Substitutions in a nanobody against MsrB

The target was peptide methionine sulfoxide reductase MsrB: MSKKNLDHLSEEQRYVTQEKGTEAPFTGELLHNKESGTYQCVCCGADLFSSDTKFDSGTGWPSFYDVMSSTAVKVEVDHSHGMVRQEVLCGSCNAHLGHVFNDGPDPTGLRYCINSLSLEFEKD

The starting nanobody, numbered sequentially along its chain, was: QLQLVESGGGLVQAGGSLRLSCTASGSTWMMGWFRQGPGKEREFVAYIHISDGRTYYADSVKGRFTISRDNAKNTLYLQMNSLKSEDTAVYYCAAVDVGSNLRVVWGKGTRVTVSS

Folding the sequences together gives this model.
Amino acid sequence: MSKKNLDHLSEEQRYVTQEKGTEAPFTGELLHNKESGTYQCVCCGADLFSSDTKFDSGTGWPSFYDVMSSTAVKVEVDHSHGMVRQEVLCGSCNAHLGHVFNDGPDPTGLRYCINSLSLEFEKD
Amino acid sequence: QLQLVESGGGLVQAGGSLRLSCTASGSTWMMGWFRQGPGKEREFVAYIHISDGRTYYADSVKGRFTISRDNAKNTLYLQMNSLKSEDTAVYYCAAVDVGSNLRVVWGKGTRVTVSS
């Protein structure tokens, strides 16, 4: 397991990353970010998504069609809230990031629907 | 398809109150209110998680507006007190559809006009 120092997190960031919370749609700081750079795990700093894969999905959360690397995230079945979804976790520290769906754009057909509160942005 | 129907908008004098309603035709797990004032972009007002009742408010409405829900009627409410002219807007109900992969569904809106 990678590091678990969480002292830098806000209460809302802890709710999302540690308790599988979902931020309210259209409220996330990074939702409309169009700058070139890297989206990192807010908990451990691991690289998760590139700005090159971010797209406007209209769903109210940051959306990416691919991951930074094959080990950047883990995907697990999530039975919470009366739904069956594919949960996306940080591959390094297991922080909850969001969910992935098969309704995304080419080339992958995937939509990683990620809480802005689970991310930190490093501008190029 | 989940549908949302808002009601309760109207003309009210500054300092007055209104209660907005939004009835959902299907299952939701997050519902909220947004508004769009004249010449402005749509902005967040308030949100509620259906399962545990957690609420969130925009700073501009904290202490004046209260979001609540009647689970039996599948109806969302926004109690708006101490209304200001700046609250004049079309108010839209929004919901996260359980079956739509976290897509947000919008109502058609209800107009609120606050006269000074």
């Amino acid at each position: 397991m990678s590091k678990k120092n969480l002292d830098h997190l806000s209460e809302e960031q802890r709710y999302v990353t540690q308790e599988k919370g979902t931020e309210a749609p259209f409220t996330g700081e990074l939702l409309h970010n169009k700058e070139s750079g890297t989206y990192q795990c807010v908990c451990c700093g691991a690289d998760l998504f590139s700005s090159d894969t971010k797209f406007d999905s209209g769903t109210g959360w940051p959306s990416f069609y691919d991951v930074m690397s094959s080990t950047a995230v883990k995907v697990e079945v999530d039975h919470s809230h009366g739904m069956v979804r594919q949960e996306v976790l940080c591959g390094s520290c297991n922080a909850h990031l969001g969910h992935v769906f098969n309704d995304g754009p080419d080339p992958t057909g995937l939509r990683y629907c990620i809480n802005s509160l689970s991310l930190e942005f490093e501008k190029d | 398809q989940l549908q949302l129907v808002e009601s309760g908008g109207g003309l009210v004098q500054a300092g007055g109150s209104l209660r907005l309603s939004c009835t959902a035709s299907g299952s939701t797990w997050m519902m909220g209110w947004f508004r769009q004032g004249p010449g402005k972009e749509r902005e967040f007002v308030a949100y509620i998680h259906i399962s545990d009742g957690r609420t969130y408010y925009a700073d501009s409405v904290k202490g004046r507006f209260t979001i609540s829900r009647d689970n039996a009627k599948n109806t969302l409410y926004l109690q708006m007190n101490s209304l200001k002219s700046e609250d004049t807007a079309v108010y839209y109900c929004a919901a996260v559809d359980v079956g739509s992969n976290l897509r947000v569904v919008w109502g058609k809106g209800t107009r609120v006009t606050v006269s000074s």

Every statement about binding here rests on a prediction, with structures and outcomes alike computed rather than measured.

Round 1. Changing the binder's Asn101 to Met was a predicted loss for binding against the starting design, the initial reference. The asparagine had rested against target Phe101 and hydrogen-bonded to target Asp103, while its backbone bonded to target Arg111. The variant could not be placed reliably, though losing the amide's bond to the aspartate was a plausible cause.

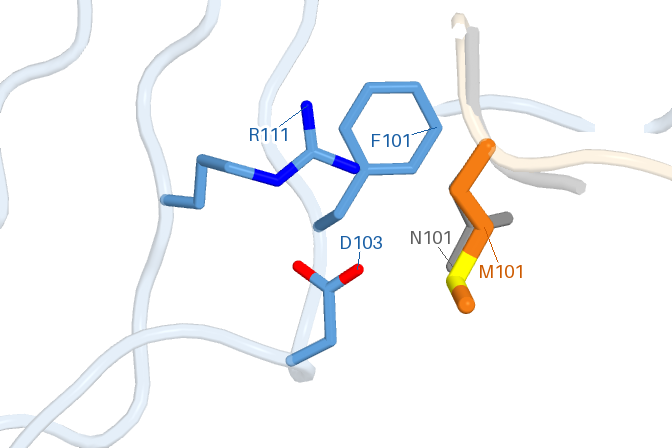
Asn101 to Met, with the old side chain gray, the new one orange, and target Phe101, Asp103 and Arg111 blue. Only one of the repeated predictions is pictured each time, with dashes for its possible hydrogen bonds; the text goes by what most predictions agree on, which may be fewer bonds.

Round 2. Against the reference, the Met30 to Phe variant lost on predicted affinity. Methionine had touched target Thr22, and no dependable complex emerged with phenylalanine. A rigid ring may have fitted poorly where a flexible chain had sat.

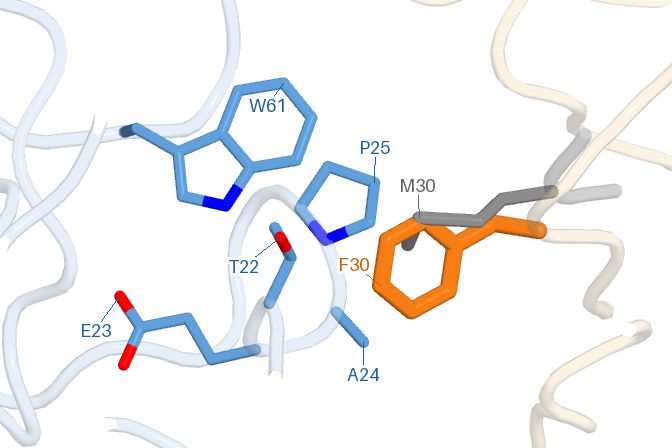
Met30 to Phe, with target Thr22, Glu23, Ala24, Pro25 and Trp61.

Round 3. Arg54 to Pro in the binder produced looser modelled binding than the reference. The arginine had lain against target Tyr15. The new binding geometry was uncertain, but proline has little reach and restricts the backbone, and either could have disturbed that contact.

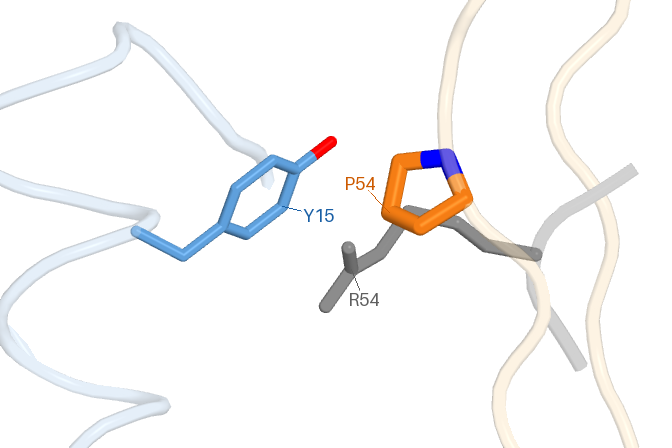
Arg54 to Pro, with target Tyr15.

Round 4. When Arg54 to Ile was introduced into the reference, predicted binding declined. Again there was no trustworthy structure to inspect. Hydrophobicity alone seemed insufficient beside target Tyr15, perhaps because a short, branched chain could not cover the ring as arginine had.

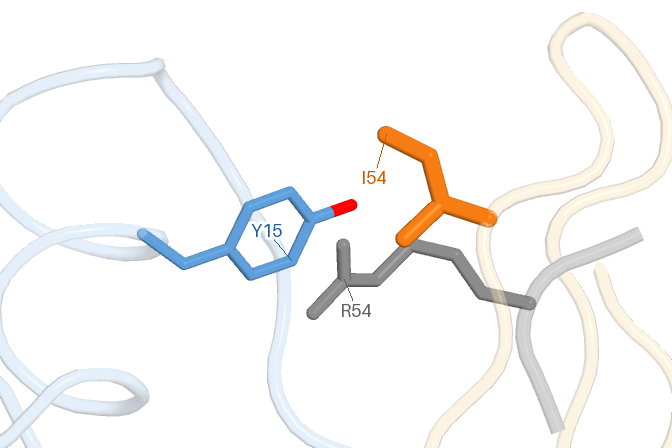
Arg54 to Ile, with target Tyr15.

Round 5. The computed outcome for Arg103 to Glu, relative to the reference, was a loss. Binder Arg103 had contacted target Thr59 and formed a salt bridge with target Asp103, despite the like charge of target Arg111 nearby. The variant's placement was unresolved, but facing the aspartate with another acid probably cost more than any attraction to Arg111 repaid.

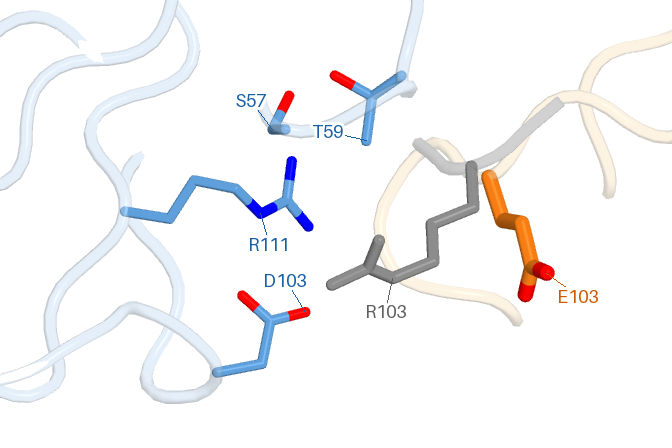
Binder Arg103 to Glu, with target Ser57, Thr59, Asp103 and Arg111.

Round 6. Trp29 to Gln was roughly neutral for predicted binding, so the reference stood. Tryptophan had touched target Thr22 and His81, whereas glutamine kept only His81. The large indole was apparently contributing little that a slimmer polar chain could not.

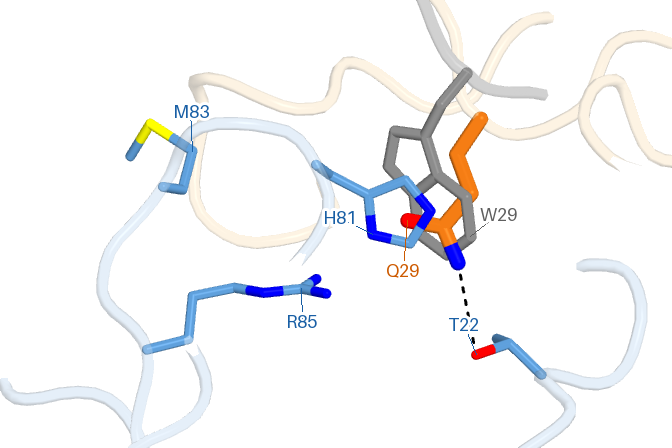
Trp29 to Gln, with target Thr22, His81, Met83 and Arg85.

Round 7. The Asn101 to Leu variant lost to the reference on expected affinity, and gave no convincing bound arrangement. Leucine is close to asparagine in size, but its side chain cannot hydrogen-bond to target Asp103. Together with the methionine result, this suggested that polarity mattered more here than added hydrophobic surface beside target Phe101.

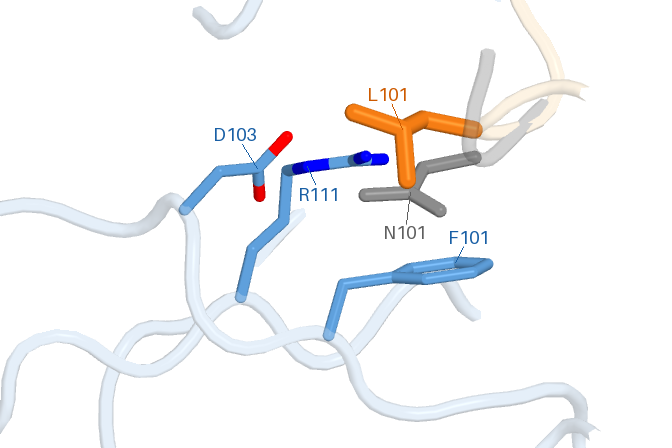
Asn101 to Leu, with target Phe101, Asp103 and Arg111.

Round 8. Arg54 to Tyr produced much tighter predicted binding, and this variant became the reference. Tyrosine kept the contact with target Tyr15, while binder Asp52 gained both packing and a hydrogen bond to that same residue, and binder Phe44 picked up target Ala24. A broad, flat ring probably suited Tyr15 in a way proline and isoleucine had not, and may have helped the other contacts settle.

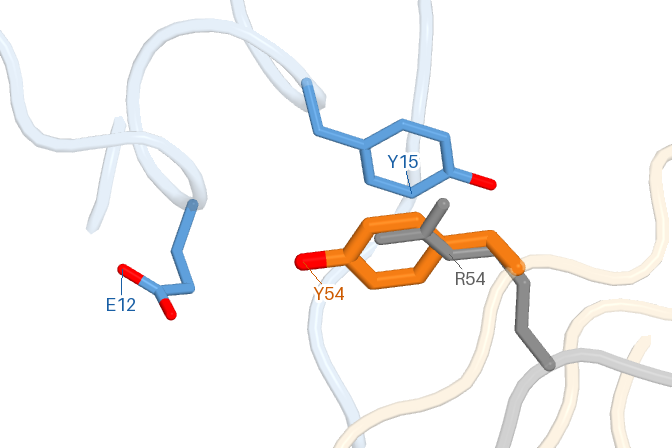
Arg54 to Tyr, with target Glu12 and Tyr15.

Round 9. With Met30 to Asp introduced into the new reference, modelled binding declined sharply. Methionine had by now been touching target Thr22 and Trp61, whereas aspartate only grazed Thr22. New contacts elsewhere, with target Pro25, Ser57 and His81, did not compensate. Taken with the phenylalanine result, this pointed to a site that preferred a flexible, nonpolar chain.

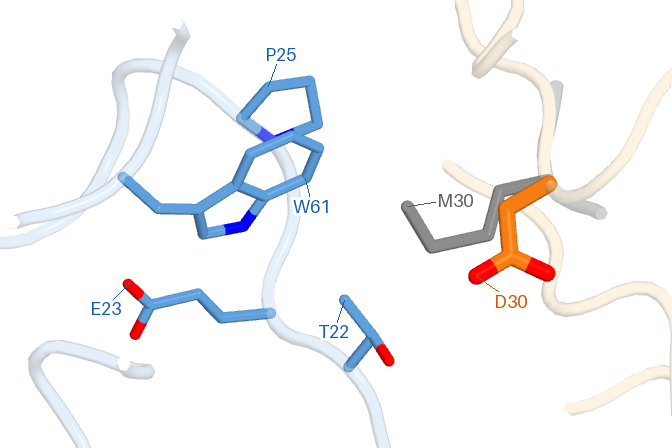
Met30 to Asp, with target Thr22, Glu23, Pro25 and Trp61.

Round 10. For His49 to Val, the predicted result against the reference was a loss. Histidine had leaned on target Tyr15, but valine merely brushed it and target His81. Binder Asp52 also lost its packing against Tyr15, although binder Ser51 gained a hydrogen bond to His81. Thinner coverage of the tyrosine was the likely cost.

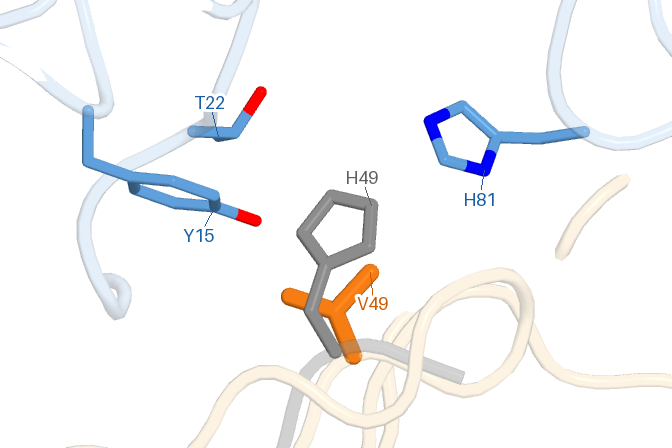
His49 to Val, with target Tyr15, Thr22 and His81.

Round 11. Asp52 to Ile was a large loss for computed binding relative to the reference. Aspartate had both touched and hydrogen-bonded to target Tyr15. The variant yielded no reliable complex, so the explanation remained an inference: isoleucine offered no polar group to keep that bond.

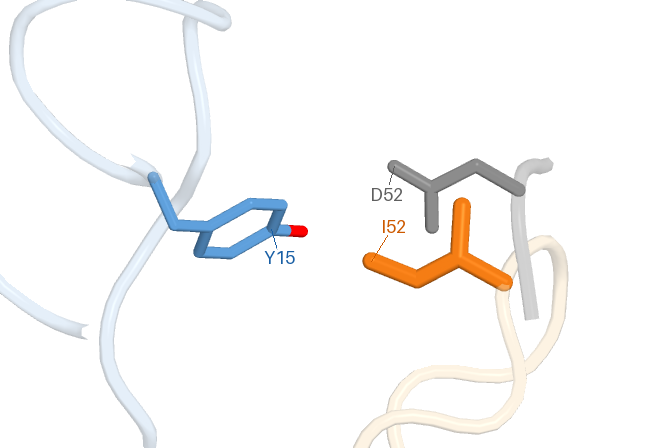
Asp52 to Ile, with target Tyr15.

Round 12. Against the reference, the Val104 to Glu variant lost heavily on predicted affinity. Glutamate retained valine's contacts with target Pro25, Phe26 and Trp61 and added a hydrogen bond to the backbone of target Gly60. Binder Tyr47 and Tyr56 gained packing too, so the contacts did not explain the loss. The likeliest penalty was stripping water from a charge among those nonpolar rings.

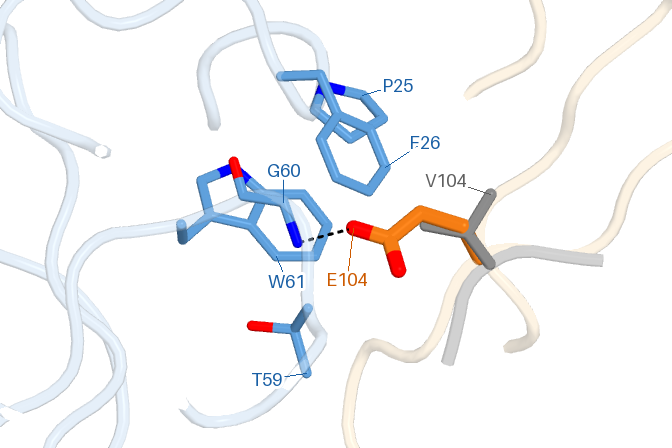
Val104 to Glu, with target Pro25, Phe26, Gly60 and Trp61.

Round 13. Trp29 to Tyr gave tighter modelled binding than the reference and was carried forward alongside Tyr54. In the reference, tryptophan had lain against target His81 and Arg85. Tyrosine kept both and added packing and a hydrogen bond to target Thr22. It seemed to combine an aromatic surface with a usefully placed polar group better than tryptophan or glutamine had.

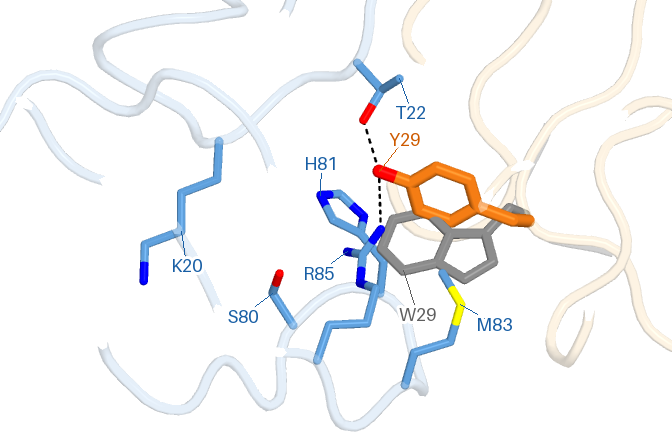
Trp29 to Tyr, with target Thr22, His81, Met83 and Arg85.

Round 14. When Tyr29 to Ser went into this reference, predicted binding declined. Serine made no persistent contact with the target, giving up Thr22, His81 and Arg85, presumably because it was too short. A new contact between binder Tyr47 and target Glu23 did not make up the difference.

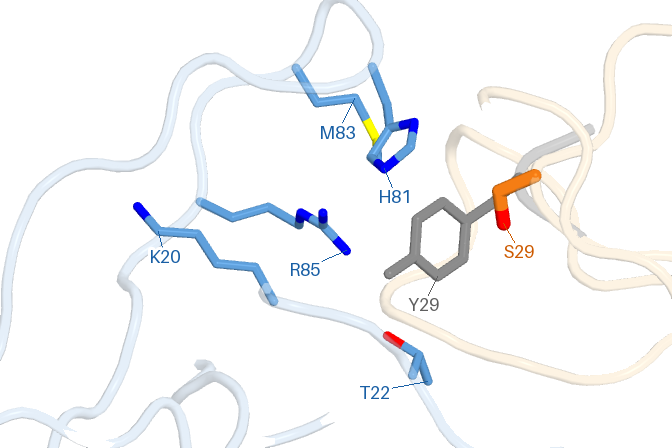
Tyr29 to Ser, with target Thr22, His81, Met83 and Arg85.

Round 15. The computed outcome for His49 to Tyr, compared with the reference, was a large loss. Like histidine in that reference, tyrosine touched target Tyr15 and hydrogen-bonded to the backbone of target Thr22. It also packed against target Gly21, Thr22 and His81, but binder Met30 lost its hold on Thr22. The larger ring may have crowded a site that valine had underfilled.

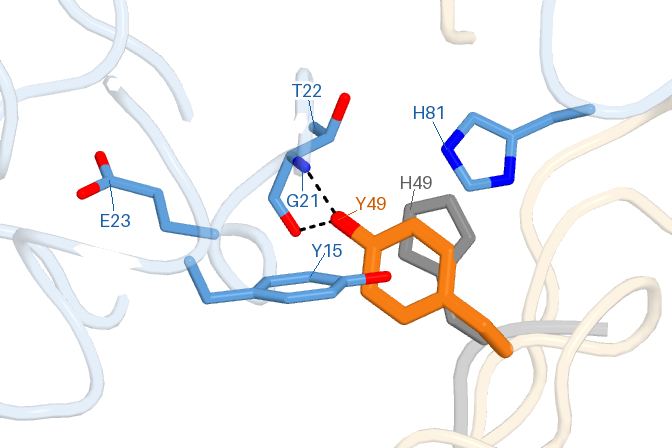
His49 to Tyr, with target Tyr15, Gly21, Thr22 and His81.

Round 16. Tyr29 to Thr was a large predicted loss for binding against the reference. Threonine kept only target His81, and binder Leu102 lost contact with target Cys113. Short reach was again a reasonable explanation, though the contacts at position 29 did not show why the penalty exceeded serine's.

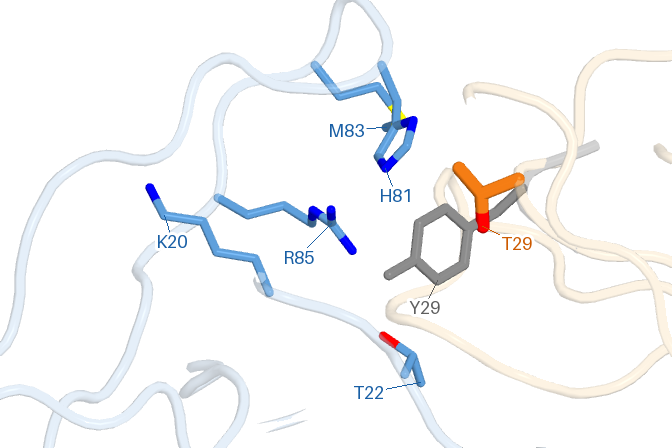
Tyr29 to Thr, with target Thr22, His81, Met83 and Arg85.

Round 17. The Leu102 to Asp variant beat the reference on predicted affinity and replaced it. Leucine had sat against target Trp61, Phe101 and Cys113. Aspartate kept only Phe101 of these, but reached target Arg85 and formed a salt bridge with it. That pairing apparently outweighed both the lost hydrophobic contacts and the loss of binder Tyr29's packing and hydrogen bond to target Thr22.

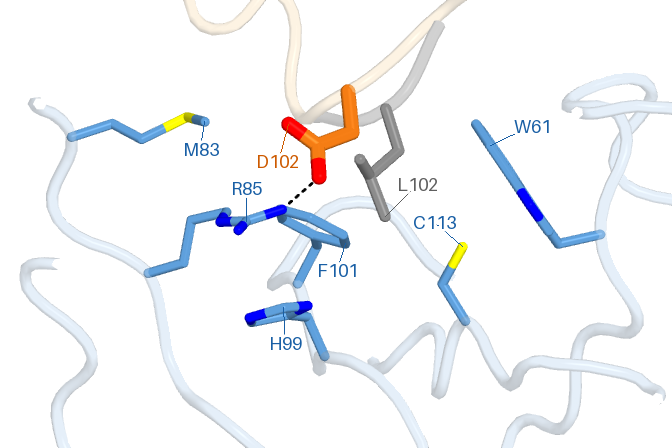
Leu102 to Asp, with target Trp61, Arg85, Phe101 and Cys113.

The best design overall carried Trp29 to Tyr, Arg54 to Tyr and Leu102 to Asp, and was predicted to bind far better than the start, with a confidently modelled interface. Its sequence was: QLQLVESGGGLVQAGGSLRLSCTASGSTYMMGWFRQGPGKEREFVAYIHISDGYTYYADSVKGRFTISRDNAKNTLYLQMNSLKSEDTAVYYCAAVDVGSNDRVVWGKGTRVTVSS

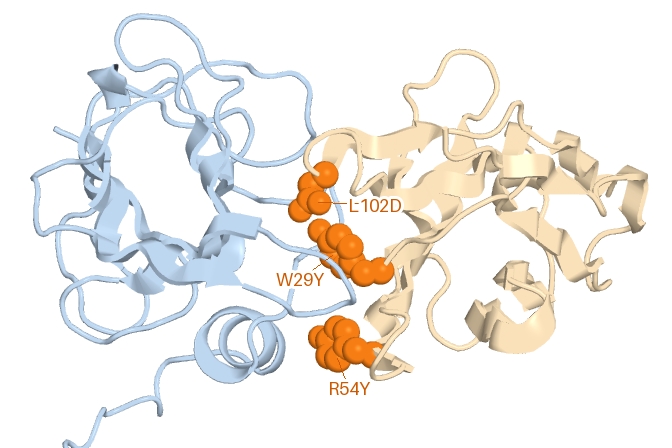
The whole final complex, with the target pale blue, the binder pale orange and the side chains that differ from the start as orange spheres.

The predictions favored a binder that surrounded target Tyr15 with an aromatic ring at position 54, a hydrogen-bonding aspartate at 52 and a medium-sized histidine at 49. They also favored nonpolar cover for target Pro25, Phe26 and Trp61, supplied by binder Val104 together with Phe34, Val96 and Trp106, although those last three were never varied. Flexible Met30 in the binder suited the space beside target Thr22.

Near the target's charges, the predictions preferred polar partners. Binder Asp102 paired with target Arg85, to which binder Tyr29 also hydrogen-bonded in the final model while resting on target His81. Binder Asn101 and Arg103 both engaged target Asp103. The substitutions to avoid, on this computed evidence, were acids at binder positions 30, 103 and 104, aliphatic replacements at 49, 52, 54 and 101, short side chains at 29, and bulkier rings at 30 and 49. Extra contacts alone were not rewarded, and each position seemed to need a side chain matched to its site in both size and polarity.